# Mutating a minibinder against UPF0178 protein SAMN04488095_0751

The target is the bacterial UPF0178 protein SAMN04488095_0751.

Target sequence: MILIDADACPVKTEITEVAIRRNIQAIFVAGSYLRVADHPLIRFFAAGDAFDAADDAIAEVARPGTVTITADILLAQRVIEKGGAALDPRGREFTPASIGDVVATRDLMHELRPGLEGQTGGQGGGPKPYAKADRANFKNALDRVLTRIARG

Starting binder, the first template: GESPEEERRREMRELQRLVSRILDRLEPIFKAAERAVLAAGPPDAEEIVQAIRMAFLFIQVAYDEELERRQ

Folding the sequences together gives this model.
């Protein structure tokens, strides 16, 4: 099962394509209505308007055999603690070690950031646009994670 | 005739379609329950609505686990 933190997710089409091709259910989770593909494997879940409602819903149902698509490090950590896999929209799989490294890097950037206002994440400027290569990389990463989960 | 592997794939697709039809029939019932709670306006309406939403999500997960087990 694929669980999607769908608010601001830039790869919804790519997730849908992989899910259908692999015959795997995908549930897009958001605070309020989001249009999804009309397909038996593709479903939408409205978690409600409360703060963190979508994150809480995903974390409650995450388990071995699920992969959660999210850019939120804290949600990814909660999913991994439940035995689920977590993958970001650029194709990076979260692990306990990589979560620690990302948090440490973010904290260091805050300490070293005089005059670097507006910079987010790693090196360079703000968020990069999603090119064809980024989308292909994400699809390949999702395929790898799903294959690993199917092996047990 | 159909191979055993082809038969299992066909049966799994049929089960997935059945599950999807069941979920499509359940969803409006859960949405109607959510609307009824909001219309009644109890002090804890949001908590009750959230419980109804989560119940439907757990049903979807339960069906997915059963389909996964049968594969």
């Amino acid at each position: 099962m694929i669980l999607i933190d769908a608010d601001a997710c830039p790869v919804k089409t790519e997730i849908t394509e992989v899910a259908i091709r692999r015959n795997i259910q995908a549930i897009f989770v958001a605070g309020s209505y989001l249009r999804v593909a009309d397909h038996p494997l593709i479903r939408f879940f409205a978690a409600g308007d409360a703060f963190d409602a979508a994150d809480d819903a995903i974390a409650e149902v995450a388990r071995p055999g699920t992969v959660t698509i999210t850019a939120d490090i804290l949600l990814a950590q909660r999913v991994i603690e439940k035995g689920g896999a977590a993958l970001d929209p650029r194709g990076r799989e979260f692990t306990p070690a990589s979560i620690g490294d990302v948090v440490a890097t973010r904290d260091l950037m805050h300490e070293l950031r005089p005059g670097l206002e507006g910079q987010t994440g790693g090196q360079g400027g703000g968020p990069k646009p999603y090119a064809k290569a980024d989308r292909a990389n994400f699809k390949n990463a999702l395929d790898r994670v799903l294959t690993r989960i199917a092996r047990g | 005739g159909e191979s055993p592997e082809e038969e299992r794939r066909r049966e799994m697709r049929e089960l997935q379609r059945l599950v999807s039809r069941i979920l499509d029939r359940l969803e409006p019932i859960f949405k109607a329950a959510e609307r009824a709670v909001l219309a009644a306006g109890p002090p804890d309406a949001e908590e009750i609505v959230q419980a109804i939403r989560m119940a439907f999500l757990f049903i979807q997960v339960a069906y997915d686990e059963e389909l996964e087990r049968r594969q």

Every structure and binding outcome here is a computed prediction, and none comes from measurement.

## Methionine 54 to arginine

Problem: Binder Met54, in helix 2, rests against target Phe45, Ala57 and Glu60. Would arginine be a predicted upgrade?

Solution: No, a downgrade. Arg54 forms a salt bridge with Glu60 but leaves Phe45 and Ala57. The charge pair probably cannot repay the lost nonpolar packing.

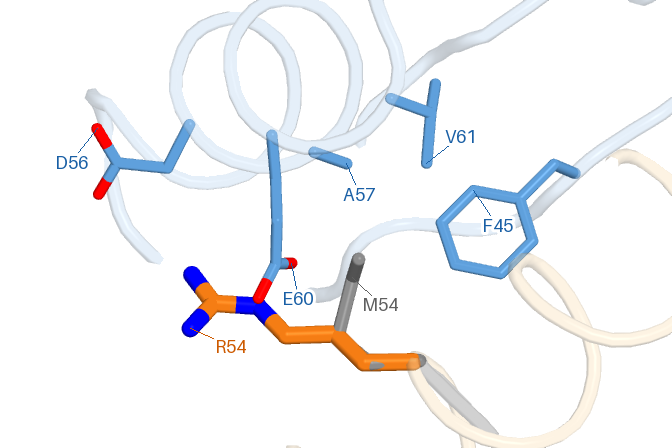
Methionine 54 to arginine near target Phe45, Ala57 and Glu60, with the old side chain gray, the new orange and target residues blue. These views use one predicted model apiece and draw its polar contacts as dashes; a bond that most other predictions lack is treated as absent in the text.

## Valine 61 to tyrosine, glutamine 71 to tyrosine

Problem: Binder Val61 touches target Met1 and Val61, while terminal Gln71 has no steady partner. Predict how two tyrosines shift affinity.

Solution: Sharply downward, with no reliable pose predicted. Tyr61 may overfill a valine-sized space, though neither mutation is tested alone.

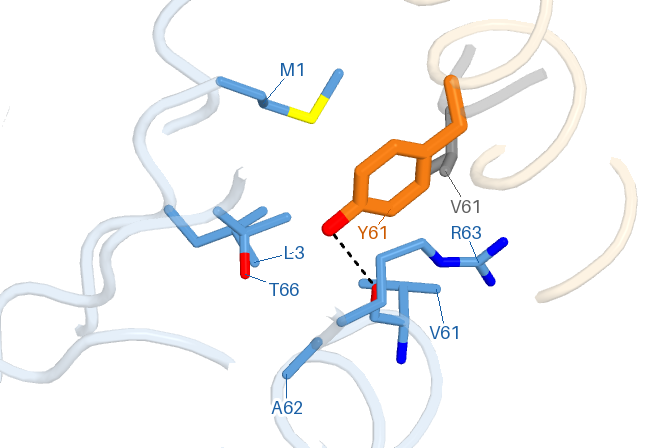
Valine 61 to tyrosine near target Met1, Val61 and Arg63.

## Leucine 23 to aspartate

Problem: Binder Leu23, in helix 1, lies against target Arg43. Should I worry about putting aspartate there?

Solution: Yes, predicted binding worsens greatly. Asp23 pairs with Arg43, but binder Glu27 loses its own bridge to it, and binder Glu68 releases target Arg63. This position seems to prefer a nonpolar neighbor for the arginine.

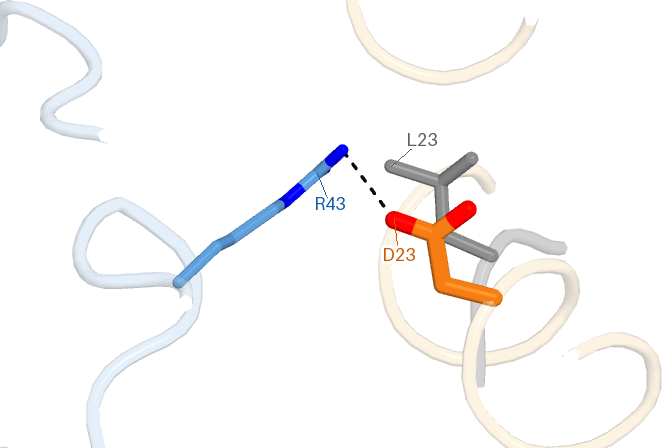
Leucine 23 to aspartate beside target Arg43.

## Serine 20 to glutamate

Problem: Binder Ser20, in helix 1, touches target Pro40 and hydrogen-bonds to its backbone. Which way does glutamate move predicted binding?

Solution: Downward. Glu20 still touches Pro40 but lacks the hydrogen bond, and binder Gln16 leaves target Leu41. A small, neutral side chain may fit this close approach better.

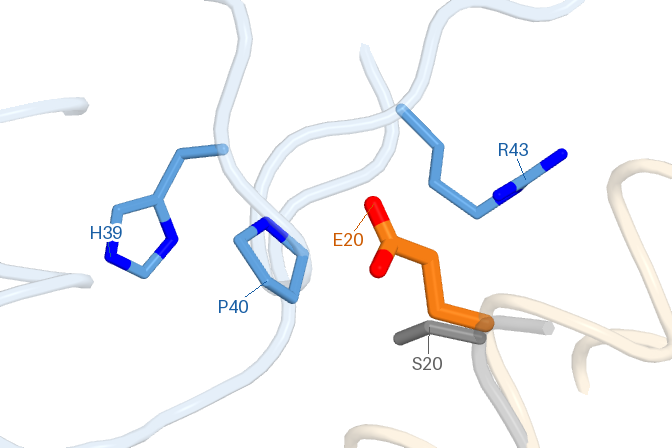
Serine 20 to glutamate near target His39, Pro40 and Arg43.

## Leucine 57 to valine

Problem: Binder Leu57, in helix 2, nestles among target Ile27, Phe45, Ala57 and Val61. Is the valine variant predicted to bind more tightly?

Solution: No, far more weakly, and its placement becomes uncertain. Valine is probably too short to fill this hydrophobic patch.

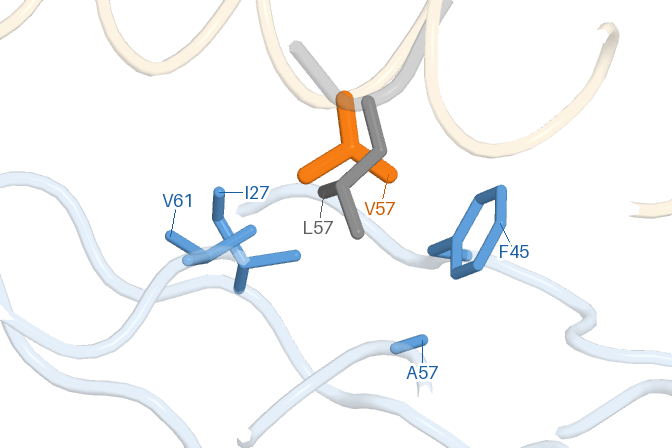
Leucine 57 to valine among target Ile27, Phe45, Ala57 and Val61.

## Aspartate 24 to glutamate, phenylalanine 58 to histidine

Problem: Binder Asp24 bridges to target Arg43, and binder Phe58 leans on target Glu60 and Val61. Suppose they become glutamate and histidine. Is that an upgrade?

Solution: Yes, a predicted upgrade, and this design becomes the template. Glu24 has no steady contact, while His58 hydrogen-bonds to Glu60. A polar ring may suit that acidic neighbor, but the credit cannot be divided between the mutations.

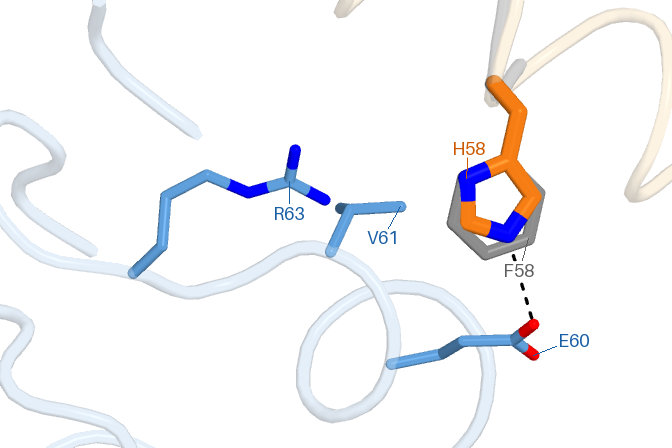
Phenylalanine 58 to histidine near target Glu60, Val61 and Arg63.

## Glutamate 68 to aspartate

Problem: In the template, binder Glu68, late in helix 2, hydrogen-bonds to the backbone of target Met1. Predict how aspartate shifts affinity.

Solution: Upward; affinity likely rises, and the mutation is kept. Asp68 only grazes target Met1 and Gln25, while binder Gln71 gains a hydrogen bond to the target Asn23 backbone. The shorter side chain may let the binder's tail settle.

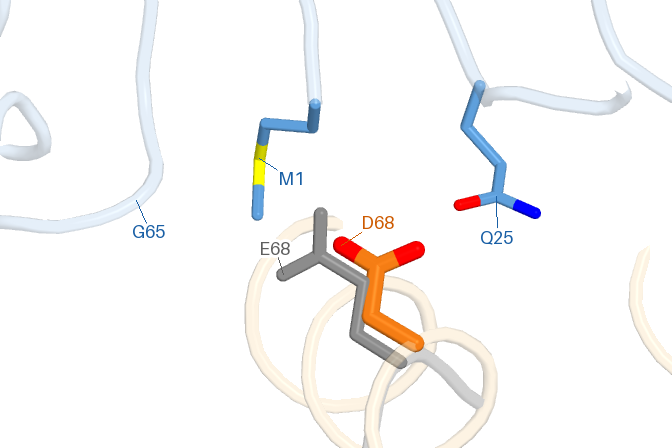
Glutamate 68 to aspartate near target Met1, Gln25 and Gly65.

## Serine 20 to proline

Problem: Binder Ser20 now simply rests on target Pro40. Might proline wreck binding?

Solution: Yes, predicted binding worsens greatly. Pro20 still meets Pro40, but the pose shifts, and binder Gln16 and Arg17 lose target contacts. Proline lacks a backbone amide hydrogen and probably distorts helix 1.

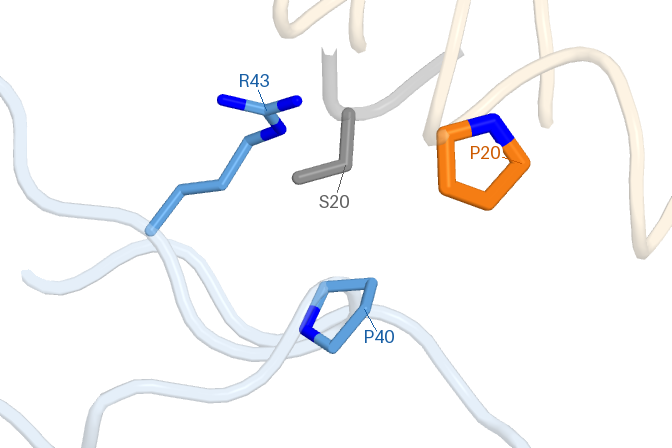
Serine 20 to proline near target Pro40 and Arg43.

## Serine 20 to aspartate

Problem: Binder Ser20 still sits against target Pro40. Which way does aspartate move predicted binding?

Solution: Steeply downward. Asp20 trades Pro40 for a salt bridge with target Arg43, which loses its hydrogen bond to binder Gln60. As with glutamate, charge seems unwelcome here.

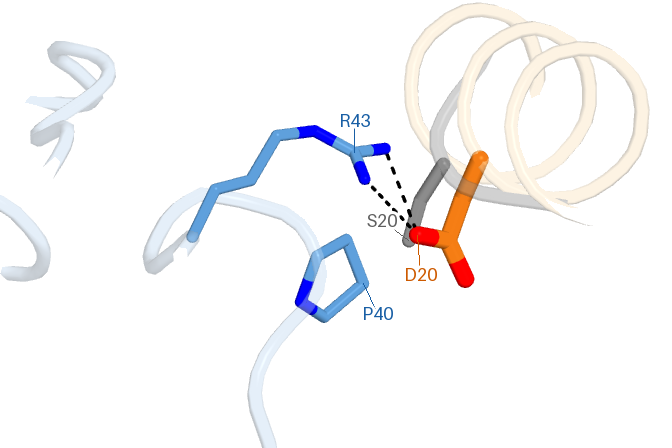
Serine 20 to aspartate near target Pro40 and Arg43.

## Glutamine 60 to isoleucine

Problem: Binder Gln60, in helix 2, hydrogen-bonds to target Arg43. Does the isoleucine variant bind more tightly than the template?

Solution: Yes, it is predicted to, and it becomes the template. Ile60 meets target Ile27, which binder Leu57 gives up, and binder Phe56 reaches target Phe45. Nonpolar packing on these strands seems worth more than the hydrogen bond.

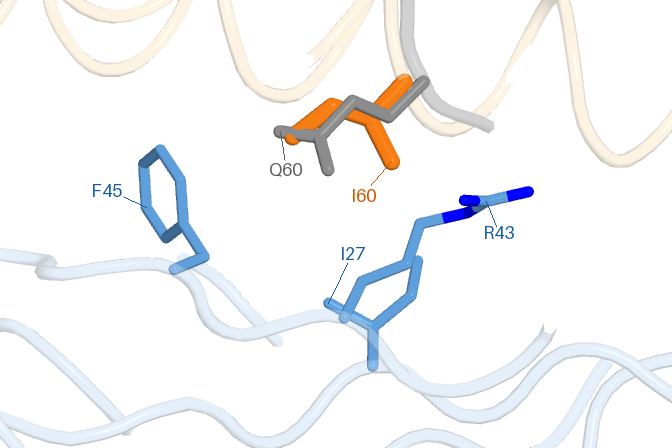
Glutamine 60 to isoleucine near target Ile27, Arg43 and Phe45.

## Phenylalanine 56 to leucine

Problem: Binder Phe56, in helix 2, lies against target Phe45. Would swapping in leucine be an upgrade?

Solution: No, a predicted downgrade. Leu56 keeps that contact, but binder Asp64 stops packing against target Arg43, and binder Leu67 leaves target Gln25. The broader aromatic ring may seat the helix better.

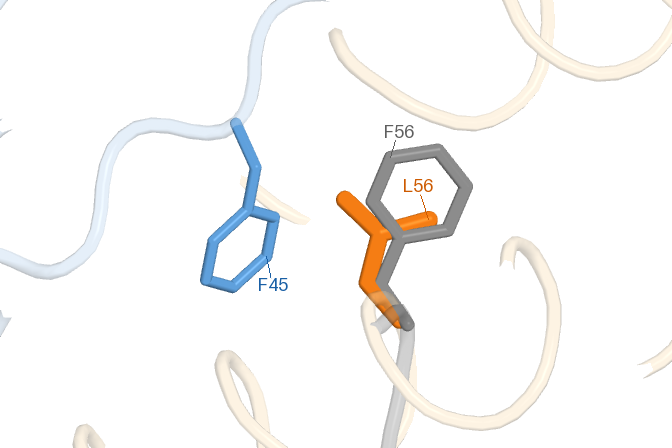
Phenylalanine 56 to leucine beside target Phe45.

## Leucine 67 to glutamine

Problem: Binder Leu67, late in helix 2, touches target Gln25. Predict how glutamine shifts affinity.

Solution: Affinity likely drops sharply. Gln67 finds no steady partner, and binder Phe56 leaves target Phe45. Leucine's particular nonpolar shape may help hold this end of the helix down.

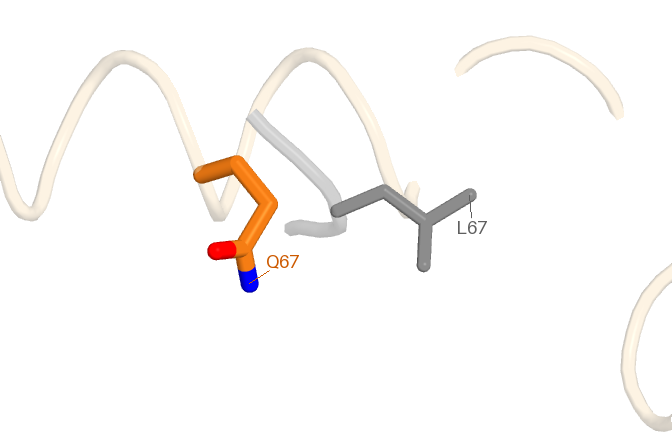
Leucine 67 to glutamine, with the old binder laid onto the new pose and no target residue near enough to draw.

## Arginine 53 to threonine, isoleucine 60 to glutamate

Problem: In helix 2, binder Arg53 touches target Gly48, and binder Ile60 touches target Ile27. Should threonine and glutamate there worry me?

Solution: Yes, predicted binding is far worse, without a trustworthy pose. A charge against Ile27 is a plausible cause, though losing Arg53 could also matter.

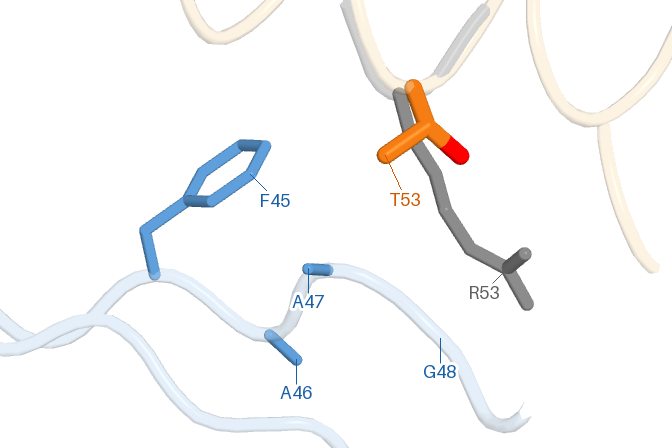
Arginine 53 to threonine near target Phe45, Ala47 and Gly48.

## Leucine 67 to phenylalanine, glutamine 71 to tryptophan

Problem: Binder Leu67 rests on target Gln25, and binder Gln71 hydrogen-bonds to target Asn23. Which way does this aromatic pair move predicted binding?

Solution: Steeply downward. Neither ring makes a steady contact, and the bonds to Asn23 vanish. This polar edge may offer large rings no pocket, though either mutation could be responsible.

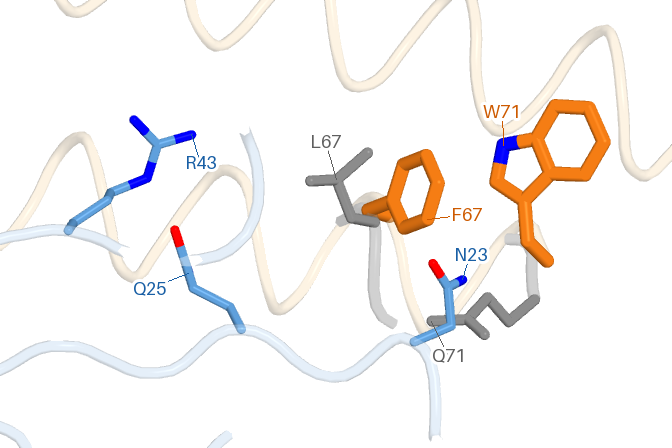
Leucine 67 to phenylalanine and glutamine 71 to tryptophan near target Asn23, Gln25 and Arg43.

## Methionine 54 to tyrosine, leucine 57 to tyrosine

Problem: Binder Met54 touches target Ala57 and Glu60, and binder Leu57 touches target Phe45, Ala57 and Val61. Do two tyrosines tighten predicted binding?

Solution: No, it is far weaker. Both rings reach the hydrophobic patch, and Tyr57 hydrogen-bonds to the target Ala57 backbone. However, the pose shifts and helix 1 loses target Pro40 and Leu41. Their combined bulk probably displaces the binder.

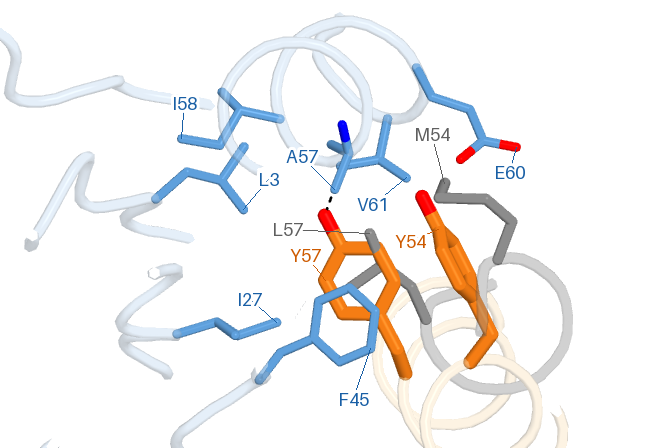
Methionine 54 to tyrosine and leucine 57 to tyrosine near target Ile27, Phe45, Ala57 and Val61.

## Leucine 23 to isoleucine, methionine 54 to leucine

Problem: Binder Leu23 lies against target Arg43, and binder Met54 against target Ala57 and Glu60. Would isoleucine and leucine, respectively, be an upgrade?

Solution: No, the prediction is more of a wash, so the template stays. Both keep the same partners, probably because size and nonpolar character hardly change.

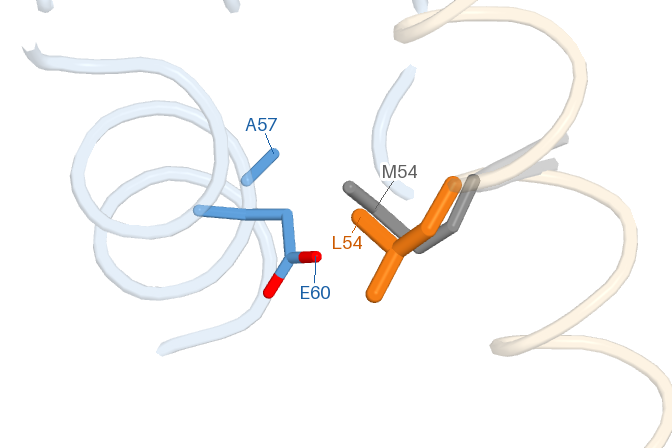
Methionine 54 to leucine beside target Ala57 and Glu60.

## What the predictions favor

The best design carries aspartate 24 to glutamate, phenylalanine 58 to histidine, glutamine 60 to isoleucine and glutamate 68 to aspartate. It has a confidently modelled interface and is predicted to bind far better than the start.

Final sequence: GESPEEERRREMRELQRLVSRILERLEPIFKAAERAVLAAGPPDAEEIVQAIRMAFLHIIVAYDEELDRRQ

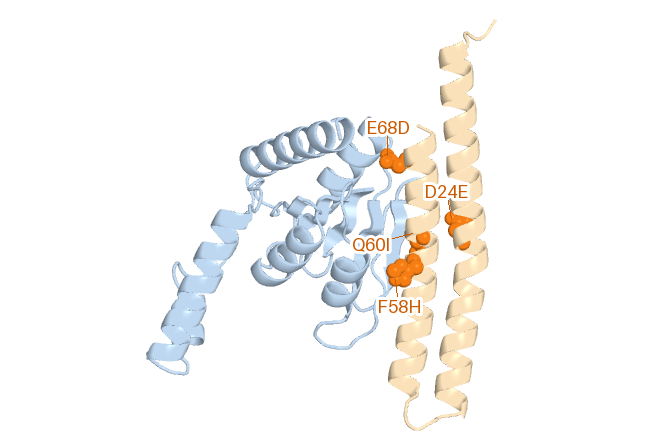
The final complex, with the target pale blue, the binder pale orange and side chains that differ from the start as orange spheres.

The predictions favor a closely fitted nonpolar face on helix 2. Binder Phe56, Leu57, Ile60 and Val61 cover target Met1, Ile27, Phe45, Ala57 and Val61, with methionine or perhaps leucine at binder position 54 alongside.

On helix 1, they favor small, neutral Ser20 against target Pro40 and a nonpolar residue at position 23 against target Arg43. At the edges, binder Leu67 rests on target Gln25, short Asp68 is preferred to glutamate, and binder His58 and Gln71 hydrogen-bond to target Glu60 and Asn23, respectively.

The predictions discourage trading packing for a salt bridge, putting proline at position 20, and shrinking the side chains at 56 or 57. Large rings at 54, 57, 61, 67 and 71 also fare poorly, though they are tried only in pairs.